Scientist: How does a binder hold a surface that mixes greasy side chains with exposed backbone groups, which lose their water when covered? The target is the ethanolamine utilization protein EutN from Rhodobacterales, and we start from a helical minibinder of 91 residues.

Target: MHLGKVAGTVTATAKDAKLVGAKLLVTDLVDSKGKVIDPARVAVDTCGAGVGDTVLVVGGSAARMAGGLSTVPVDLAIIAVVDRVSTA

Starting binder: DERRAIRRVIRLLKRFRHRSILMRIFADVAIFRIRKFEREGRRSKREDRRMIRWLMVYIMVVREDMGELDERDKRELIRAFRELIRALRRR

Computed backbone of the complex, before any changes:
């Protein structure tokens, strides 16, 4: 699992039925100091994150489970927004 | 029962949250989601299935991606999550 910073949105074409209903966010993976360690990863959003949010990101089997039953072709999922608790 | 299973999960998450910044964030996210689920008195089968899905996500994170815990602590936390899943499925 990783921390991430949401950097943008992905506009999927409406013609791909596998992506219909999936919210995809461009997310930089960061360390605990906010330094970018892996930029511009695509993650499925499960929690309503927005640009500028700090997020908890999971990969692998956890990401596929969190992203639901759809066959979304991403290997990362945002499972929480965490920027409101970063200083505690 | 369900309440006992919830209390066990929360106790373990609180015990383990001090191991790292990421473990603290994970524990706080899980506790928040479980407590929100507990406070909502009217629960549908869909809400139960959604909570079970989140518990399965947490099990996978602990198994695959949590170097802050040794294997004994991982097994203990995974068992607690599984007990809560079982309690929710019996309803």
């Amino acid at each position: 699992m990783h921390l991430g910073k949401v950097a943008g949105t992905v506009t999927a074409t409406a013609k791909d039925a596998k992506l219909v209903g999936a919210k995809l966010l461009v997310t930089d993976l960061v360390d605990s100091k906010g330094k970018v360690i892996d930029p511009a990863r695509v993650a499925v959003d499960t929690c309503g994150a927005g640009v500028g949010d700090t997020v908890l990101v999971v990969g692998g089997s956890a990401a596929r489970m969190a992203g639901g039953l759809s066959t979304v072709p991403v290997d990362l999922a945002i499972i929480a927004v965490v920027d409101r608790v970063s200083t505690a | 029962d369900e309440r006992r299973a919830i209390r066990r999960v929360i106790r373990l998450l609180k015990r383990f949250r001090h191991r790292s910044i990421l473990m603290r964030i994970f524990a706080d996210v899980a506790i928040f989601r479980i407590r929100k689920f507990e406070r909502e008195g009217r629960r549908s089968k869909r809400e139960d299935r959604r909570m079970i899905r989140w518990l399965m996500v947490y099990i996978m994170v602990v198994r695959e991606d949590m170097g802050e815990l040794d294997e004994r602590d991982k097994r203990e936390l995974i068992r607690a999550f599984r007990e809560l899943i079982r309690a929710l499925r019996r309803r």

Colleague: Bear in mind that every structure and every change in binding here is computed, not measured.

Scientist: Take E40L. The binder's Glu40 sits in a loop, with no steady target contact. Is the mutant a stronger binder than its parent, the best design so far?

Colleague: No, they are predicted to be about equivalent. Leu40 makes no lasting contact either, so the starting design remains the parent.

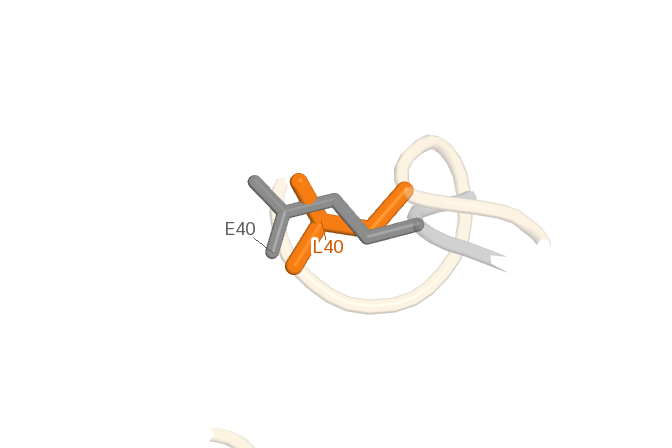
E40L, with no target residue near enough to draw; close-ups show old side chains in gray, new ones in orange and target residues in blue. Only one of the repeated predictions is pictured each time, with dashes for its possible hydrogen bonds; a bond that most other predictions lack is treated as absent in the text.

Scientist: In the binder's third helix, Glu64 hydrogen-bonds to the target's Ser61. Is E64Y likely to hurt?

Colleague: Yes, it likely does. Tyr64 rests against Ser61 without that bond. The binder gains contacts with the target's Met1 and Gly59, but its Arg53 and Met56 leave the target's Met65. A ring seems a poor substitute for the carboxylate.

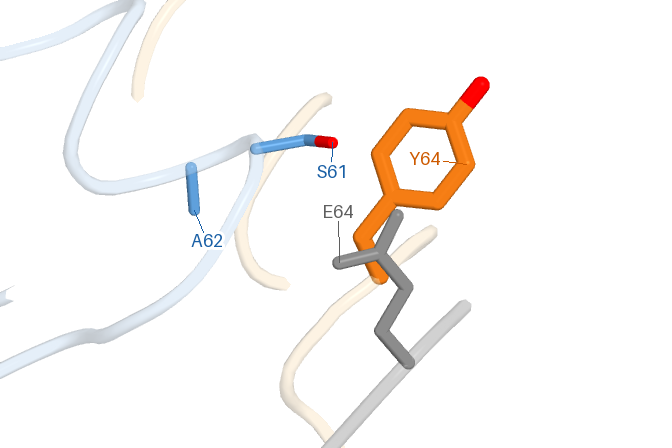
E64Y beside the target's Ser61 and Ala62.

Scientist: Judge R53M, where the binder's Arg53 lies against the target's Met65. Does binding drop?

Colleague: No, it holds about steady in the prediction. Met53 keeps that contact, though the binder's Met56 loses its own. Arginine's charge seems dispensable here, but the parent stays.

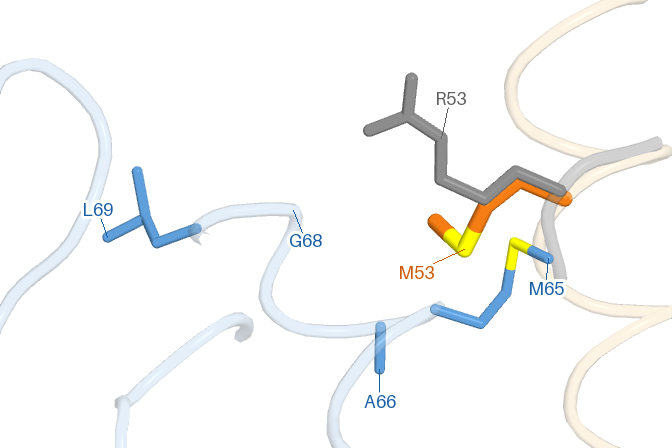
R53M near the target's Met65, Ala66, Gly68 and Leu69.

Scientist: The binder's Val61, in the third helix, touches the target's Met1 and Val58. Would V61E bind more weakly or more strongly?

Colleague: More strongly, by prediction, and it becomes the parent. Glu61 keeps both contacts and adds a hydrogen bond to Met1's backbone. The binder's Met66 also reaches Met1, while its Asp65 stops packing there and its Ile25 leaves the target's Val82. Glutamate probably suits because its carbons can pack while its tip accepts a hydrogen bond.

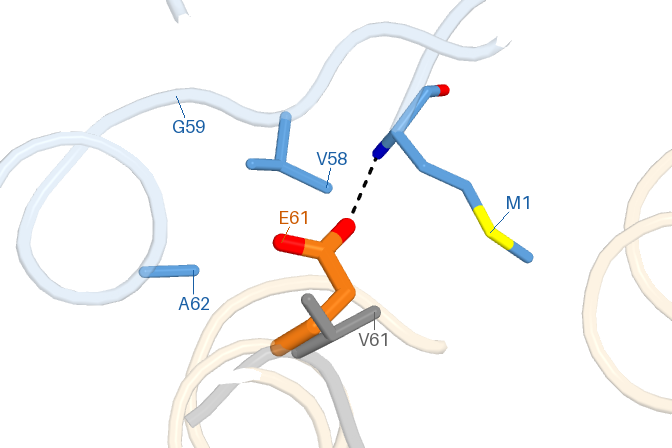
V61E among the target's Met1, Val58, Gly59 and Ala62.

Scientist: The binder's Glu64 now lies against the target's Ser61, bonding to both side chain and backbone. Is E64G stronger than this parent?

Colleague: No, it is predicted to be far weaker. Gly64 has no steady contact, though the binder's Ile25 regains the target's Val82. The lost bonds probably matter, and glycine may also loosen the helix.

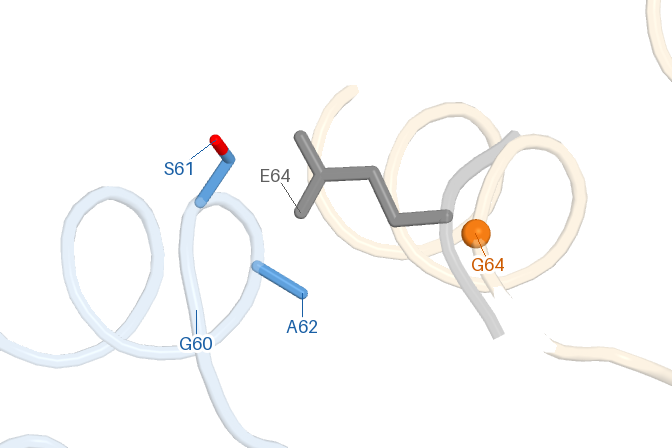
E64G beside the target's Gly60, Ser61 and Ala62.

Scientist: The binder's Met60 covers the target's Ser61, Ala62 and Met65. Is M60Q likely to hurt?

Colleague: Yes, weaker binding is expected. Gln60 touches the same residues, so the cost may come from covering a largely nonpolar patch with an amide that finds no partner.

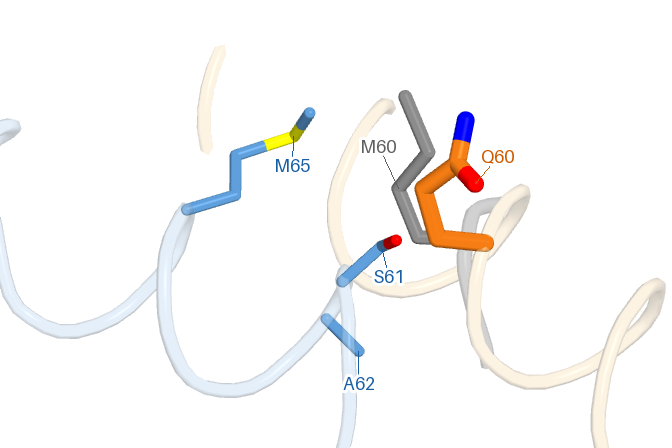
M60Q against the target's Ser61, Ala62 and Met65.

Scientist: Judge I25F/E61S/M66F. The binder's Ile25, in its second helix, meets the target's Leu3 and Leu56, while Glu61 and the loop residue Met66 engage the target's Met1. Does binding drop?

Colleague: Yes, steeply in the model. Phe25 keeps Leu3 and trades Leu56 for Val82, Phe66 stays on Met1, and Ser61 only grazes the target, without glutamate's hydrogen bond. That loss may contribute, but the edits can't be separated.

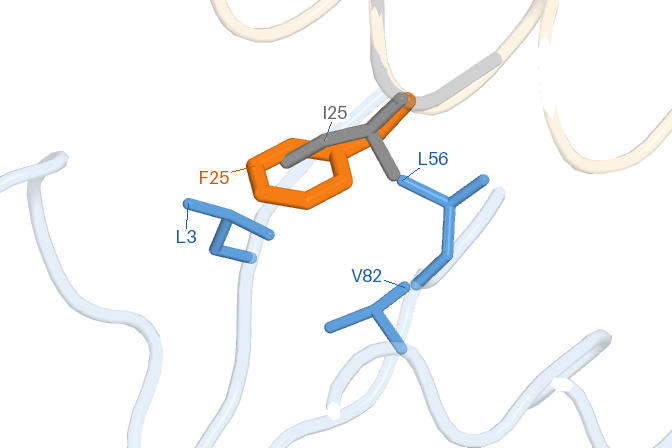
I25F near the target's Leu3, Leu56 and Val82.

Scientist: The binder's Leu22, in the second helix, sits against the target's Met1, His2 and Leu3. Would L22F bind more weakly or more strongly?

Colleague: Much more weakly, the prediction says. Phe22 has the same neighbors, so the contacts don't explain it. Perhaps a rigid ring fits less well than leucine.

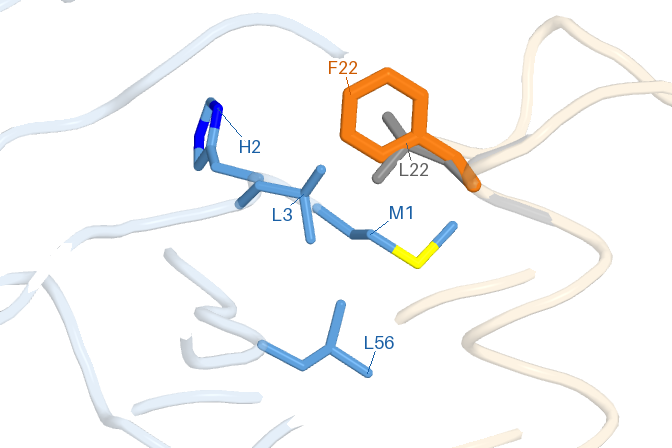
L22F with the target's Met1, His2, Leu3 and Leu56.

Scientist: Next is R33K/E64N/D65E. These binder residues hydrogen-bond to the target's Ile79 backbone, Ser61 and Met1 backbone, respectively. Is the mutant stronger?

Colleague: No, it is predicted to be far weaker, and the model cannot place it reliably. The swaps look mild, but each alters a bonding group's reach, which may be too much at once.

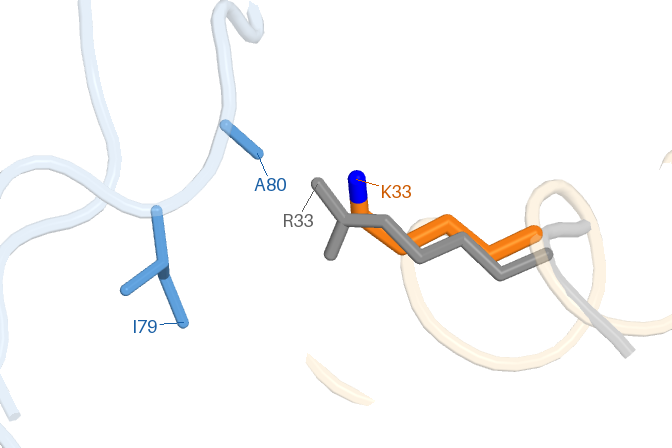
R33K beside the target's Ile79 and Ala80.

Scientist: Consider R50E/M56K/E61V. The binder's Arg50 has no steady contact, Met56 touches the target's Met65, and Glu61 bonds to the target's Met1. Is this likely to hurt?

Colleague: Yes, it likely does. Glu50 stays clear and Lys56 still touches Met65. Val61 keeps the target's Val58 but loses Met1, and despite some gains elsewhere, the binder's Met66 leaves Met1 too. That fits the earlier benefit of Glu61, though the other edits may contribute.

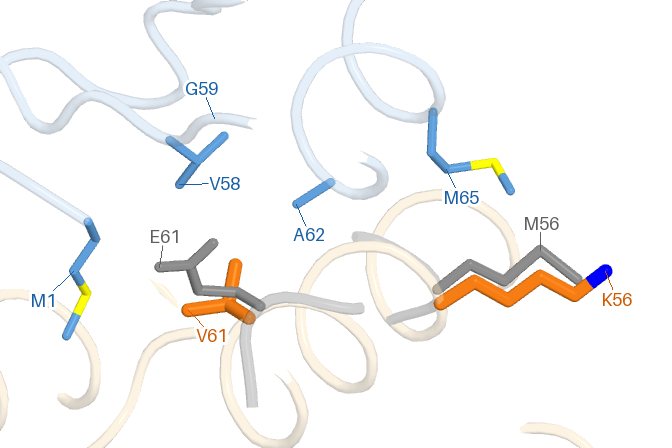
E61V and M56K near the target's Met1, Val58, Gly59, Ala62 and Met65.

Scientist: Judge L22R/F32Y/W54T. The binder's Leu22 covers the target's first three residues, Phe32 meets its Ala88, and Trp54 its Ile79. Does binding drop?

Colleague: Yes, the predicted drop is large, with no trustworthy arrangement of the complex. Putting a charge on a greasy patch and removing a large ring are both plausible causes.

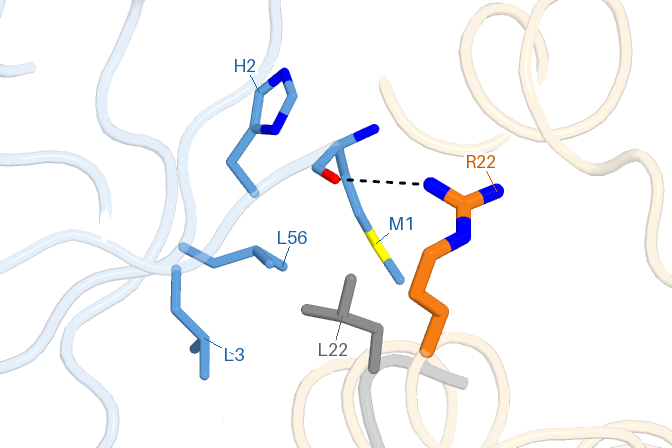
L22R near the target's Met1, His2, Leu3 and Leu56.

Scientist: In F26Y/M60F/E64L, the binder's Phe26 starts against the target's Met1, Met60 against its Ser61, Ala62 and Met65, and Glu64 bonded to Ser61. Weaker or stronger?

Colleague: Far weaker, most likely, and its placement is uncertain. Leucine cannot make glutamate's side-chain bonds, and the altered rings may crowd the surface, but no edit is isolated.

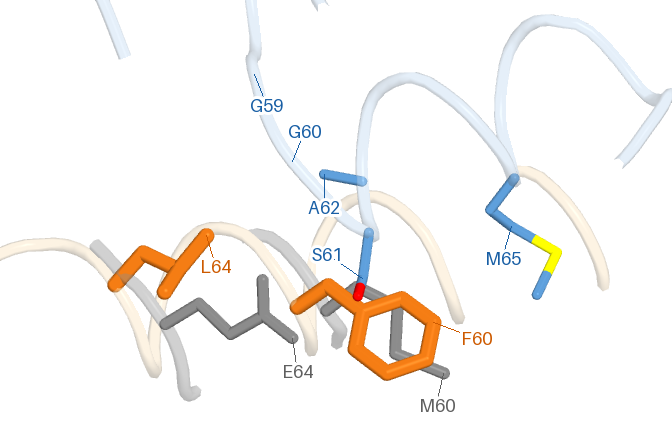
M60F and E64L by the target's Gly59, Gly60, Ser61, Ala62 and Met65.

Scientist: What about F32D/R33V/R53Y? The binder's Phe32 touches the target's Ala88, Arg33 bonds to its Ile79 backbone, and Arg53 just brushes its Met65 and Gly68. Is the mutant stronger?

Colleague: No, far weaker by prediction, with no dependable binding geometry. Valine cannot supply arginine's bond, and aspartate puts charge where a ring packed. Either could matter, as could the tyrosine.

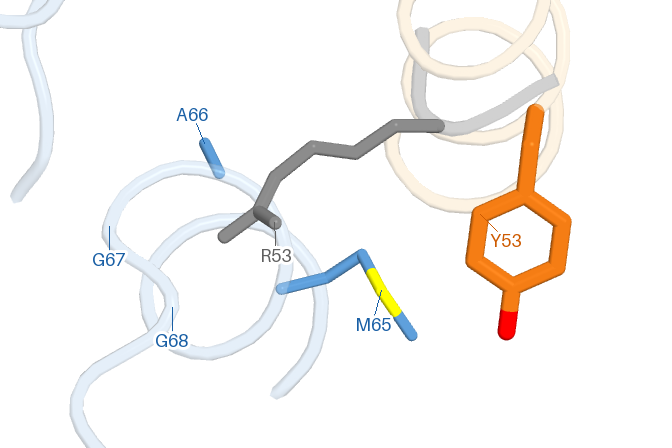
R53Y, laid onto the parent's pose, near the target's Met65, Ala66, Gly67 and Gly68.

Scientist: E64Y comes up again, now with Glu61 in the binder and Glu64 bonded twice to the target's Ser61. Is it likely to hurt?

Colleague: Yes, severely in the model. Tyr64 again leans on Ser61 without bonding. With both glycine and tyrosine faring badly, I infer that this position needs a well-placed acceptor.

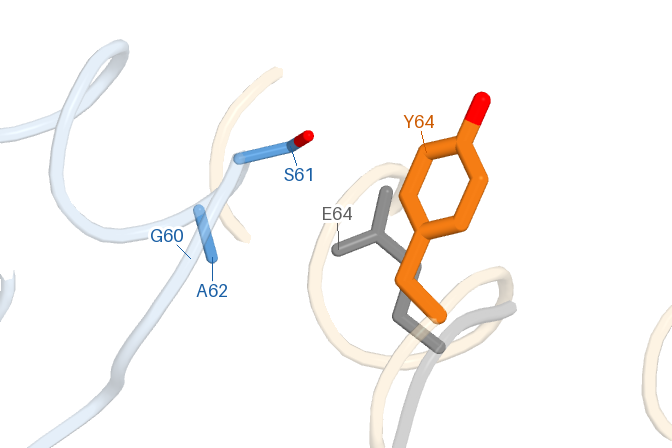
E64Y near the target's Gly60, Ser61 and Ala62.

Scientist: Judge L22M/F26L/Y58R. The binder's Leu22 and Phe26 both touch the target's Met1, and Tyr58 skims its Ile79. Does binding drop?

Colleague: Yes, sharply in the prediction, and no clear pose emerges. Reshaping the packing around Met1 while adding a charge near Ile79 may be responsible, but there are no reliable contacts to check.

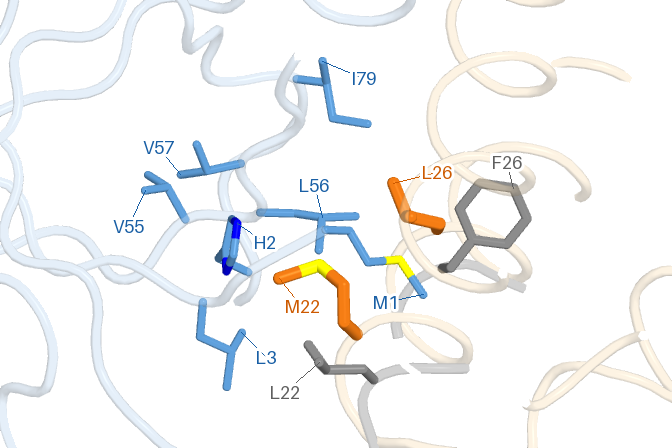
L22M and F26L, laid onto the parent's pose, near target residues including Met1, Leu3, Leu56 and Ile79.

Scientist: Take I21E/D28N/V29T. The binder's loop residue Ile21 touches the target's Ser32. In the second helix, Asp28 grazes the target's Val85, and Val29 meets its Ala80 and Val85. Weaker or stronger?

Colleague: Stronger, the model predicts, so this becomes the parent. Glu21 only brushes the target's Leu3 and Ser32, Asn28 settles against Val85 and Ala88, and Thr29 keeps Ala80. The binder's Ile25 and Trp54 regain the target's Val82 and Thr46, respectively. Removing the charge at 28 may ease close packing, but the credit belongs to the set.

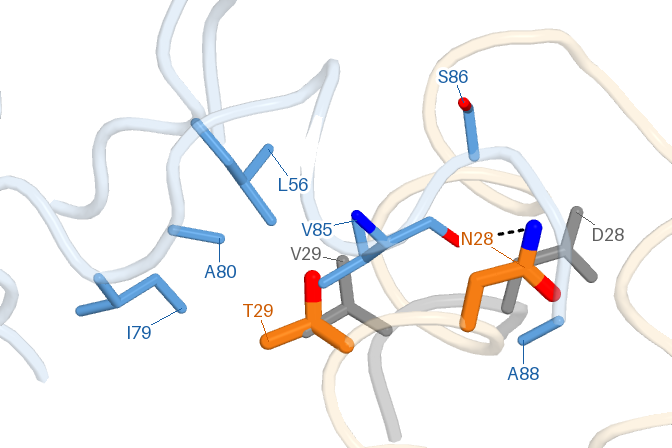
V29T and D28N near the target's Leu56, Ile79, Ala80, Val85, Ser86 and Ala88.

Scientist: N28M/T29I/R33I replaces the binder's Asn28, on the target's Val85 and Ala88, Thr29, on its Ala80, and Arg33, bonded to its Ile79 backbone. Is the mutant stronger?

Colleague: No, it is predicted to be far weaker and cannot be placed with confidence. The greasier side chains may be too bulky at 28 and 29, and isoleucine forfeits arginine's bond.

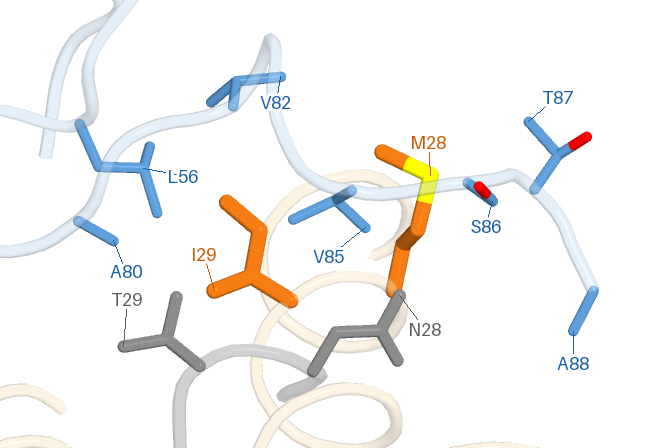
T29I and N28M near target residues including Ala80, Val82, Val85 and Ala88.

Scientist: Consider M56A/D65N/E68A. The binder's Met56 touches the target's Met65. In the binder's loop, Asp65 bonds to the backbone of the target's Met1, which Glu68 grazes. Is this likely to hurt?

Colleague: Yes, it likely does. Ala56 still reaches Met65, but Asn65 loses the bond and Ala68 has no steady contact. Removing two negative charges near the target's amino terminus could explain it, as could the smaller side chain at 56. The parent stays.

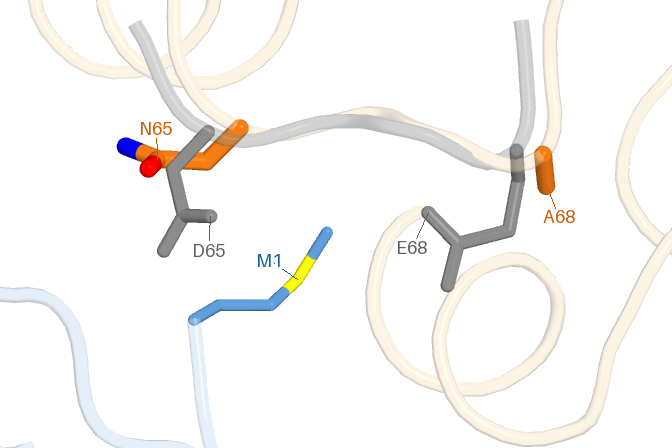
D65N and E68A beside the target's Met1.

Scientist: Which design is best overall?

Colleague: The one carrying I21E/D28N/V29T/V61E. It is predicted to bind far better than the start, with a confidently modelled interface.

Final binder: DERRAIRRVIRLLKRFRHRSELMRIFANTAIFRIRKFEREGRRSKREDRRMIRWLMVYIMEVREDMGELDERDKRELIRAFRELIRALRRR

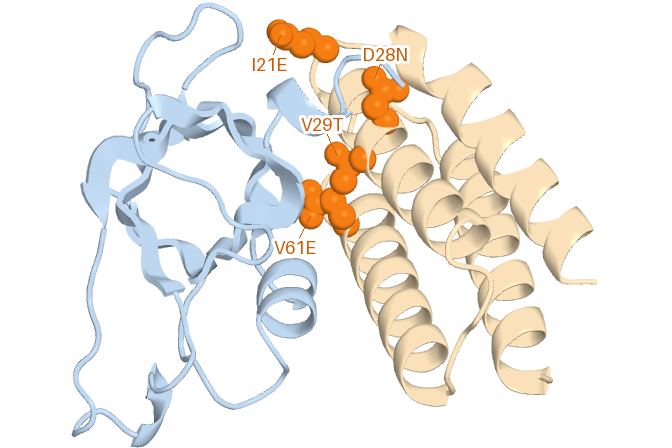
The final complex, with the target in pale blue, the binder in pale orange and side chains that differ from the start as orange spheres.

Scientist: So what does this target want?

Colleague: The predictions favor nonpolar packing combined with well-placed hydrogen bonds. Single edits support the binder's Glu61 at the target's Met1 backbone, Glu64 at its Ser61, Met60 over its Ala62 and Met65, and Leu22 against its first three residues.

Less directly, they favor keeping the binder's Arg33 and Asp65 for backbone bonds, Ile25, Phe26, Phe32 and Trp54 for packing, and modest, uncharged side chains at 28 and 29. Positions 40 and 53 each tolerate the nonpolar swap tried alone. The predictions argue against phenylalanine at 22, glutamine at 60, and giving up the carboxylate at 61 or 64.